# Shaping a nanobody against Glyoxalase domain-containing protein 5

The starting design is a 123-residue nanobody that sits against two helices of its target, Glyoxalase domain-containing protein 5.

Target sequence: MIKRLDHLVLTVRDVQATCAFYTRYLQMELITFKGDRKALKFGQQKINLHQYGNEFEPKAHHPTPGSGDLCFITSEPIKLIQTRLESKGIRLEEGPVQRTGANGPILSIYFRDPDGNLLELSNEL

Starting nanobody: AVQLQASGGGFVQPGGSLRLSCAASGFTSSIIVMGWFRQAPGKEREFVSAIIVSSGKAYYADSVKGRFTISRDNSKNTVYLQMNSLRAEDTATYYCAAVEESPDDSVPDKHYWGQGTQVTVSS

Co-folded model of the target and the binder:
Amino acid sequence: MIKRLDHLVLTVRDVQATCAFYTRYLQMELITFKGDRKALKFGQQKINLHQYGNEFEPKAHHPTPGSGDLCFITSEPIKLIQTRLESKGIRLEEGPVQRTGANGPILSIYFRDPDGNLLELSNEL
Amino acid sequence: AVQLQASGGGFVQPGGSLRLSCAASGFTSSIIVMGWFRQAPGKEREFVSAIIVSSGKAYYADSVKGRFTISRDNSKNTVYLQMNSLRAEDTATYYCAAVEESPDDSVPDKHYWGQGTQVTVSS
């Protein structure tokens, strides 16, 4: 029945700040759709962005900035990503550390976006 | 365009040492990270070491930690990889890599690769 997650929505305090963060540090592609809506594309998925307090309908019952806890798989070596993020002042909350991914073990680092969403970046092992 | 010139490879017996160097030129904004990768025949390219150019903080693959040391010179455009206690499994082509900071927040940083330098440990 379900094949894959097509997209998710993050509700954020400042859409421009989120766009800048994800393009700069996660190398996601910023797209604009339906005139003025923003999304962050990666692989075959996207993250749609809602401005907290001015969300598009229909919306989550409790759209809450900072409630996200997301894991992304990358082919770029995690230690290189760690080096690049730390060179830009991002402080890792944890890692590199081994975790259990959907398709087997993963090597992960964790950090926060501007709203305090937890972001995990991982290499599959 | 950024150019990375790597040197210092060669043939060495197990237990020996080599020092690789890599100089970056042609960049138009700051190089923020430099590092080393390696690739043995028939294997995927693997991370060896990286250094934050501004602070000198260094990172190592577990397989080389304690044996290899990455450092940078005072100009911050040249990095070195001191390889001690070399083993046969360290035989590979070693590639220098650099990350140039994008001046535009909406554009990803640029990643560059140098030409490799061969390190052969008694093979």
């Amino acid at each position: 029945m379900i094949k894959r997650l097509d997209h998710l929505v993050l509700t954020v305090r400042d859409v421009q700040a989120t766009c800048a963060f994800y393009t700069r540090y996660l190398q996601m592609e910023l797209i604009t759709f339906k005139g003025d809506r923003k999304a962050l594309k990666f692989g075959q998925q996207k993250i749609n962005l809602h401005q907290y307090g001015n969300e598009f309908e229909p919306k989550a019952h409790h759209p809450t900035p900072g409630s996200g806890d997301l894991c992304f798989i990358t082919s770029e070596p995690i230690k290189l990503i760690q080096t690049r993020l730390e060179s830009k002042g991002i402080r890792l909350e944890e890692g590199p550390v081994q975790r259990t991914g959907a398709n087997g073990p993963i090597l992960s680092i964790y950090f926060r976006d501007p709203d305090g969403n937890l972001l995990e970046l991982s290499n599959e092992l | 365009a950024v150019q990375l010139q790597a040197s210092g490879g060669g043939f060495v017996q197990p237990g020996g040492s080599l020092r690789l160097s890599c100089a970056a030129s042609g960049f138009t904004s700051s190089i923020i990270v430099m590092g080393w990768f390696r690739q043995a025949p028939g294997k995927e390219r693997e991370f060896v070491s990286a250094i934050i150019v501004s602070s000198g903080k260094a990172y190592y693959a577990d397989s080389v930690k304690g044996r290899f040391t990455i450092s940078r010179d005072n100009s911050k455009n040249t990095v070195y990889l001191q390889m001690n206690s070399l083993r046969a499994e360290d035989t590979a082509t070693y590639y220098c890599a650099a990350v140039e900071e994008s001046p535009d927040d909406s554009v990803p940083d640029k990643h560059y690769w140098g030409q490799g330098t061969q390190v052969t440990v008694s093979s």

Residues are numbered sequentially along each chain, not by an antibody scheme. The binder's I32, V33, F37, F47, A50, I52, Y59, V99 and H111 cover the target helix spanning K79 to K88 and the loop before it. Binder K57 and D62 form salt bridges with target E86 and K79, respectively, while CDR3 reaches across to target R24 on the other helix.

All structures and changes in binding described here are computed predictions, not measurements. Each candidate makes substitutions in the incumbent, the best binder design so far.

## 1. I32→Y

Does I32→Y strengthen binding to the target?

Result: No, predicted binding gets far weaker, and the incumbent stays. In CDR1, I32 rests against target K88. Tyrosine may be too bulky here, but the candidate cannot be placed reliably on the target, so its contacts are unknown.

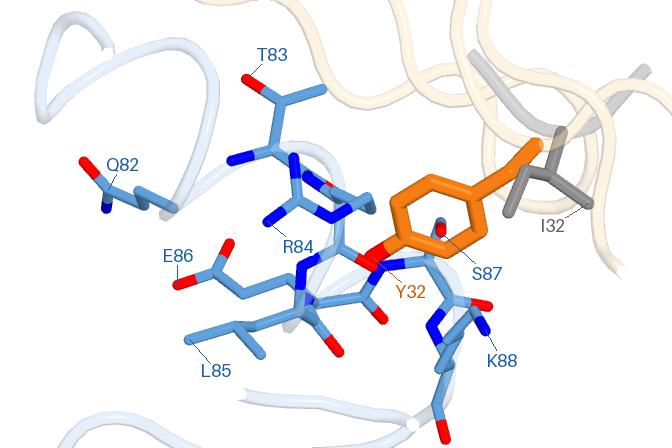
I32→Y overlaid on the earlier pose near target S87 and K88, with the old side chain gray, the new one orange and target residues blue. Each close-up shows one of several predicted models, with close polar atoms joined by dashes; the text follows the consensus of the predictions, so the two can differ.

## 2. I52→L and D105→E

Should we worry that I52→L with D105→E might harm binding?

Result: Yes, binding is predicted to worsen sharply, so neither is kept. I52 in CDR2 touches target E86 and S87, and D105 in CDR3 forms a salt bridge with target R24. Both substitutions preserve chemistry while altering shape, suggesting that geometry matters, though no dependable pose shows where.

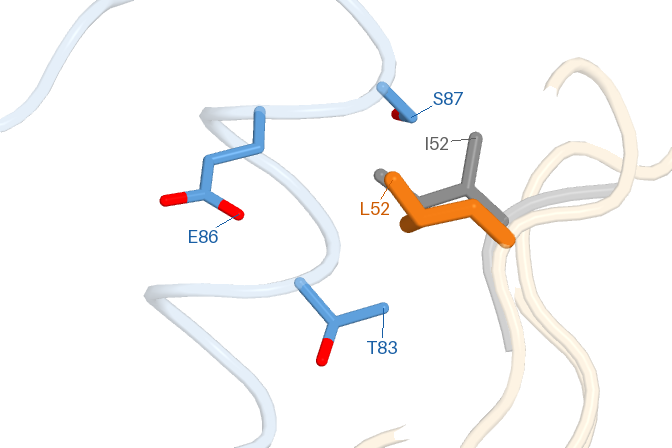
I52→L beside target T83, E86 and S87.

## 3. E101→P

Does E101→P make the nanobody less effective at binding?

Result: Yes, it is predicted to be far less effective and is dropped. E101 in CDR3 pairs with the positive charge of target R24. Proline removes the acid and constrains the backbone; with the new pose uncertain, either could be responsible.

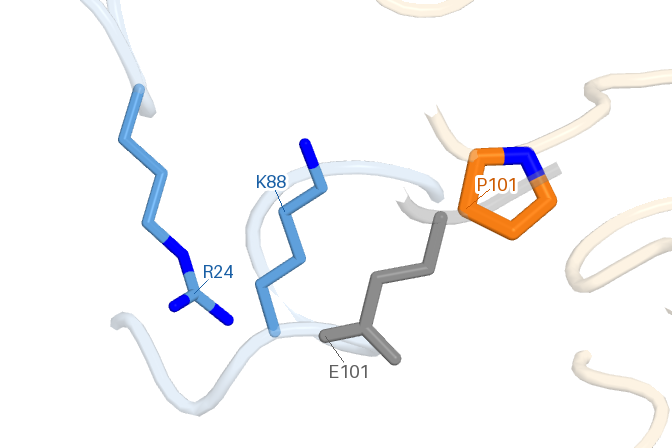
E101→P with target R24 and K88.

## 4. H111→W

If we introduce H111→W, should we expect improvement?

Result: No, expect a large decline, and histidine stays. H111 in CDR3 lies against target R84 and hydrogen-bonds to it. Tryptophan's fused rings may fit poorly, although there is no reliable pose to confirm this.

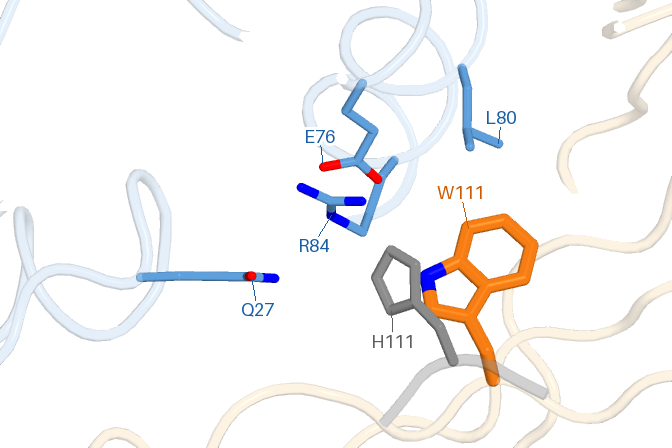
H111→W among target Q27, E76, L80 and R84.

## 5. I32→L and I51→L

Do I32→L and I51→L strengthen binding?

Result: No, modelled binding gets weaker, and the incumbent stands. Binder I32 contacts target K88, while I51 in CDR2 only grazes target T83. Leucine is similarly hydrophobic but branches differently, which could disturb the interface or the loops themselves. The candidate's placement is too uncertain to tell.

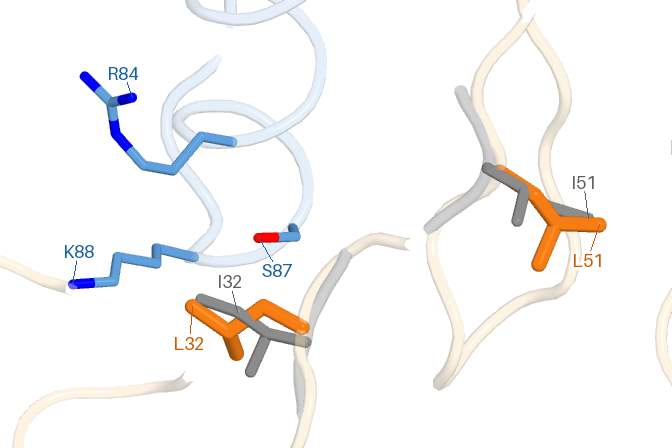
I32→L and I51→L with target R84, S87 and K88.

## 6. V99→I and D105→S

Is there reason to worry about V99→I with D105→S?

Result: No, the pair is predicted to enhance binding, and this candidate becomes the incumbent. Both positions lie in CDR3. I99 keeps valine's contact with target R84 while offering more hydrophobic surface. S105 rests against target R24, replacing the aspartate's salt bridge, and binder H111 loses its packing against target R84. That salt bridge appears dispensable, but the contacts do not explain the gain or assign it to either substitution.

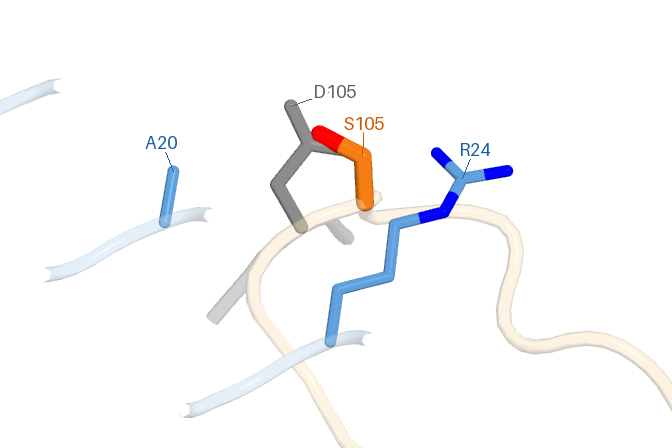
D105→S beside target A20 and R24.

## 7. I99→K and E101→W

Do I99→K and E101→W render the binder less effective?

Result: Yes, far less effective in the prediction, so both are discarded. Binder I99 lies against target R84, and E101 now forms salt bridges with target R24 and K88. No trustworthy pose emerges, but adding a positive charge and removing a negative one plausibly suits this basic surface badly.

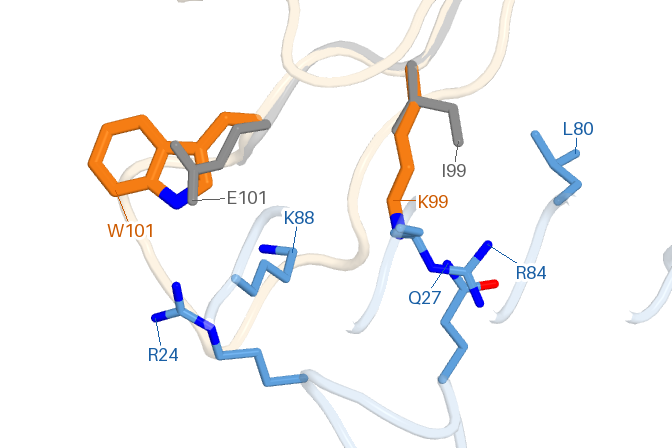
I99→K and E101→W overlaid on the earlier pose near target R24, R84 and K88.

## 8. V33→P

Should we expect V33→P to improve the binder?

Result: No, expect a steep decline; valine is retained. V33 in CDR1 sits against target T83, midway along its helix. Proline lacks a backbone NH and could distort the binder locally, though the candidate's contacts cannot be established.

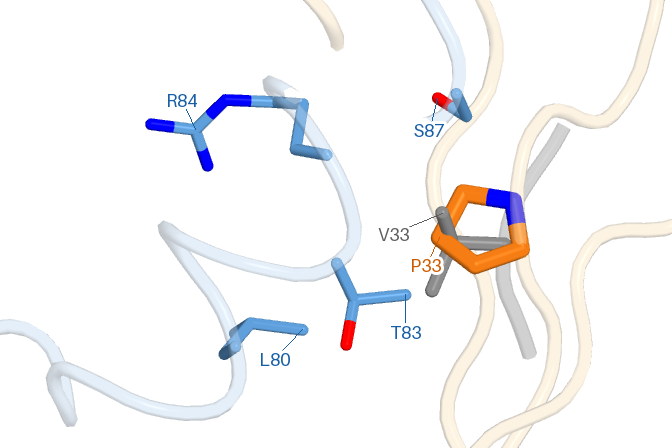
V33→P facing target L80, T83, R84 and S87.

## 9. H111→Y

Does H111→Y strengthen binding?

Result: Yes, predicted binding strengthens, making this the new incumbent. By now binder H111 has no consistent contact with the target. Y111 hydrogen-bonds to target Q27, E76 and R84 and also leans against E76. Tyrosine reaches farther than histidine, with a hydroxyl that can both donate and accept hydrogen bonds. Since tryptophan fares badly in the starting design, that polar tip probably matters more than aromatic bulk.

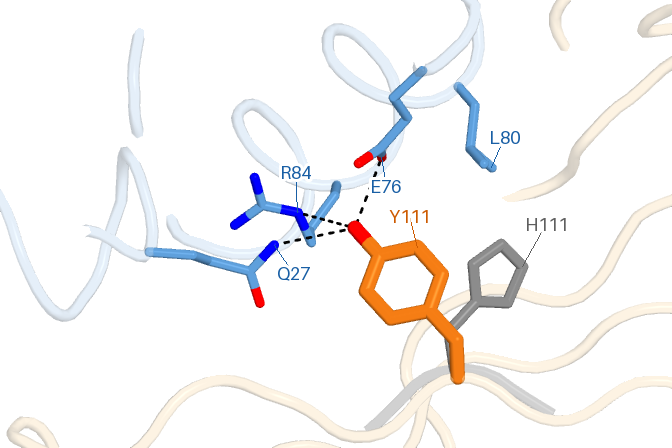
H111→Y among target Q27, E76, L80 and R84.

## 10. I52→F and E101→D

Should we worry about the effect of I52→F with E101→D?

Result: Yes, binding is predicted to worsen greatly, and neither carries forward. Binder I52 contacts target T83, E86 and S87, while E101 pairs with target R24 and K88. Phenylalanine may crowd the helix, or the shorter aspartate may fall short of its partners. The candidate has no settled pose to distinguish these possibilities.

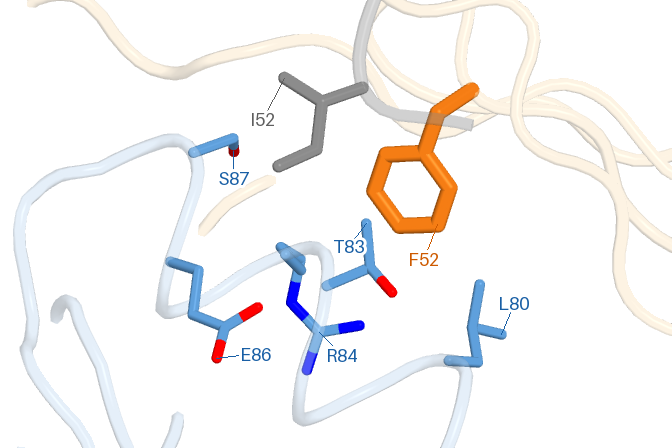
I52→F beside target T83, E86 and S87.

## 11. S105→P and S106→F

Do S105→P and S106→F make the binder less effective?

Result: No, it is predicted to be more effective and takes over as incumbent. Beforehand, these CDR3 serines meet target T23, S105 through a backbone hydrogen bond and S106 only faintly. Afterwards, P105 brushes target A20, T23 and R24, while F106 settles against target C19, A20 and L30. Binder P108 also gains contact with target T23. The ring may help by covering a hydrophobic patch, and proline by steadying the loop, but their effects are not separated.

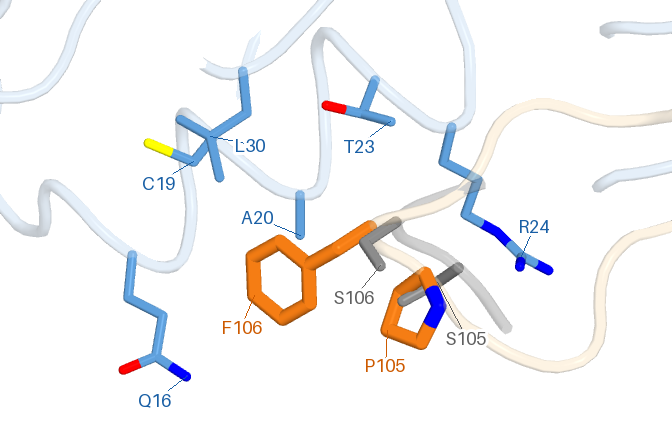
S105→P and S106→F with target C19, A20, T23, R24 and L30.

## 12. I99→V and P108→L

If we introduce I99→V and P108→L, should the binder improve?

Result: No, expect a large decline, leaving the incumbent unchanged. In CDR3, I99 now touches target L80 and R84, whereas valine reaches only R84. P108 touches target T23 and Q27, whereas leucine keeps only Q27. Despite some new contacts elsewhere, binder I32 loses target K88, and binder F47 loses target P77 and L80, suggesting that the wider interface shifts.

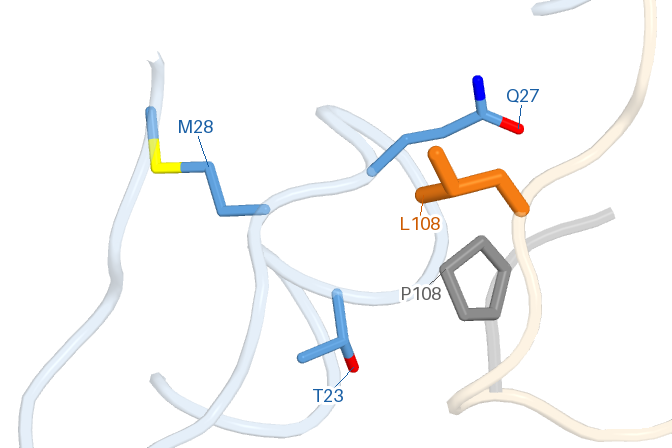
P108→L beside target T23, Q27 and M28.

## 13. V33→I and F106→T

Does V33→I with F106→T strengthen binding?

Result: No, computed binding gets much weaker, and both are set aside. Binder I33 keeps valine's contacts with target T83 and R84 and adds S87, but neighboring I32 loses target K88. T106 gives up the target's C19, A20 and L30 patch and merely skims T23. Crowding in CDR1, the uncovered patch or both could account for the drop.

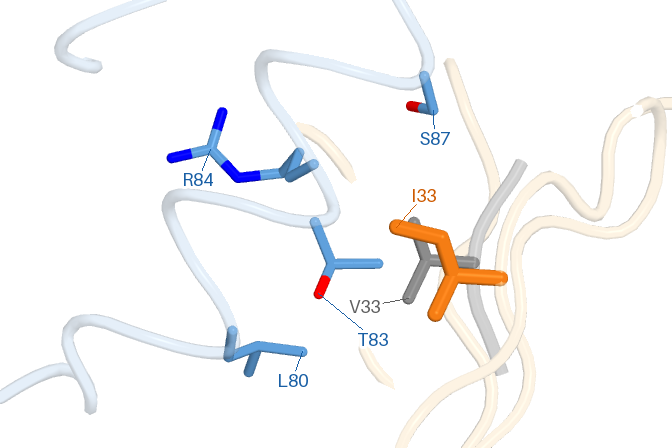
V33→I facing target T83, R84 and S87.

## 14. S102→D

Should we worry that S102→D might harm binding?

Result: No, it seems to leave predicted binding alone, and the incumbent remains. Neither side chain at this CDR3 position makes lasting contact with the target, so the added charge probably finds no partner. Binder I52 gains contact with target T83, to no evident benefit.

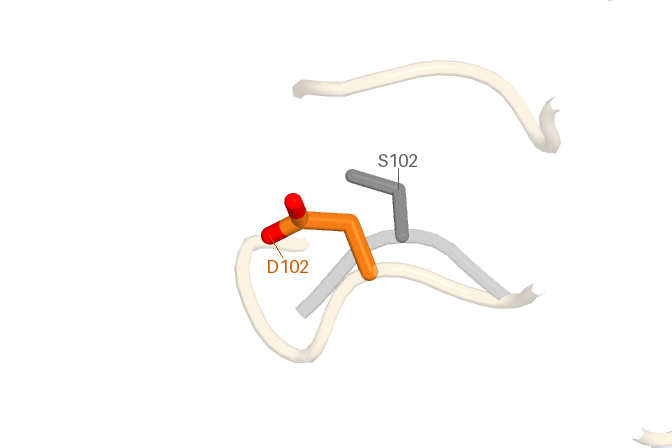
S102→D, with no target residue close enough to be drawn.

## 15. P103→S and F106→N

Do P103→S and F106→N render the binder less effective?

Result: No, it is predicted to be about equally effective, so the incumbent is kept. CDR3 position 103 has no stable target contact before or after. N106 retains target L30 but loses C19 and A20, while binder I52 picks up target T83. An aromatic ring at 106 therefore seems unnecessary, at least alongside S103.

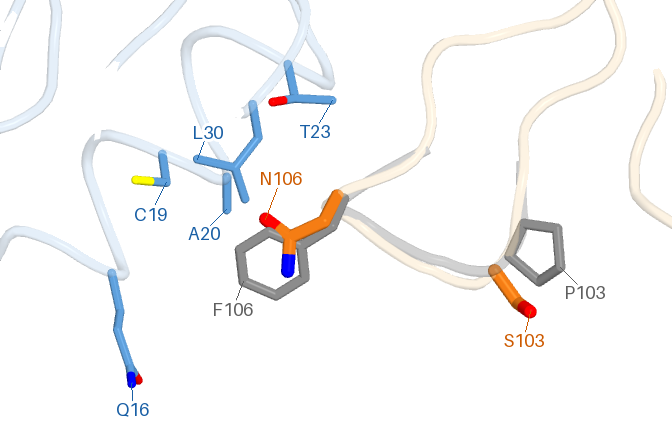
P103→S and F106→N with target C19, A20 and L30.

## The final design

The best design overall is candidate 11, carrying V99→I, D105→P, S106→F and H111→Y relative to the start, all in CDR3. It is predicted to bind far better than the starting design, and its interface is modelled with confidence.

Final nanobody: AVQLQASGGGFVQPGGSLRLSCAASGFTSSIIVMGWFRQAPGKEREFVSAIIVSSGKAYYADSVKGRFTISRDNSKNTVYLQMNSLRAEDTATYYCAAIEESPDPFVPDKYYWGQGTQVTVSS

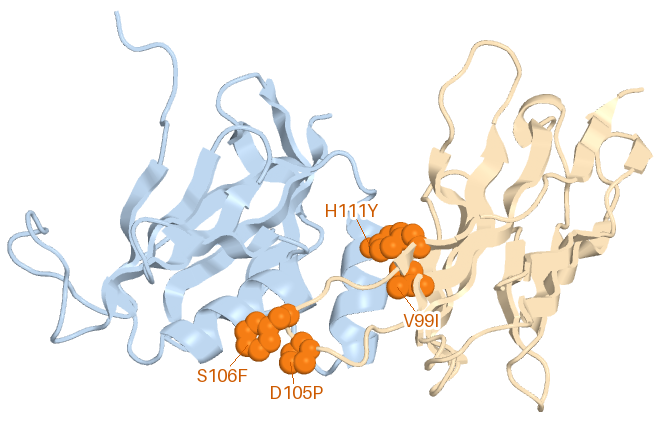
The final complex, with the target pale blue, the binder pale orange and side chains that differ from the start as orange spheres.

## What this target wants from a binder

Along target residues P77 to K88, the predictions favor close hydrophobic packing from binder F37, F47, A50 and the branched side chains I32, V33, I52 and I99. Polar contacts complete this surface: binder K57 and Y59 meet target E86, and binder D62 meets target K79.

In CDR3, they favor acidic E101 and D109 facing the target's basic R24 and K88 region, and tyrosine at 111 to hydrogen-bond with target E76 and R84. Binder P105 with F106 suits the patch around target C19, A20 and L30, although asparagine appears tolerated at 106. Binder P108 fits against target T23 and Q27, while binder positions 102 and 103 look permissive.

The predictions argue against tyrosine at binder position 32, proline at 33 or 101, and tryptophan at 111. With less certainty, because the substitutions come in pairs, they also discourage reshaping I52 or P108, enlarging V33, shortening E101, placing threonine at 106 or putting a positive charge at 99.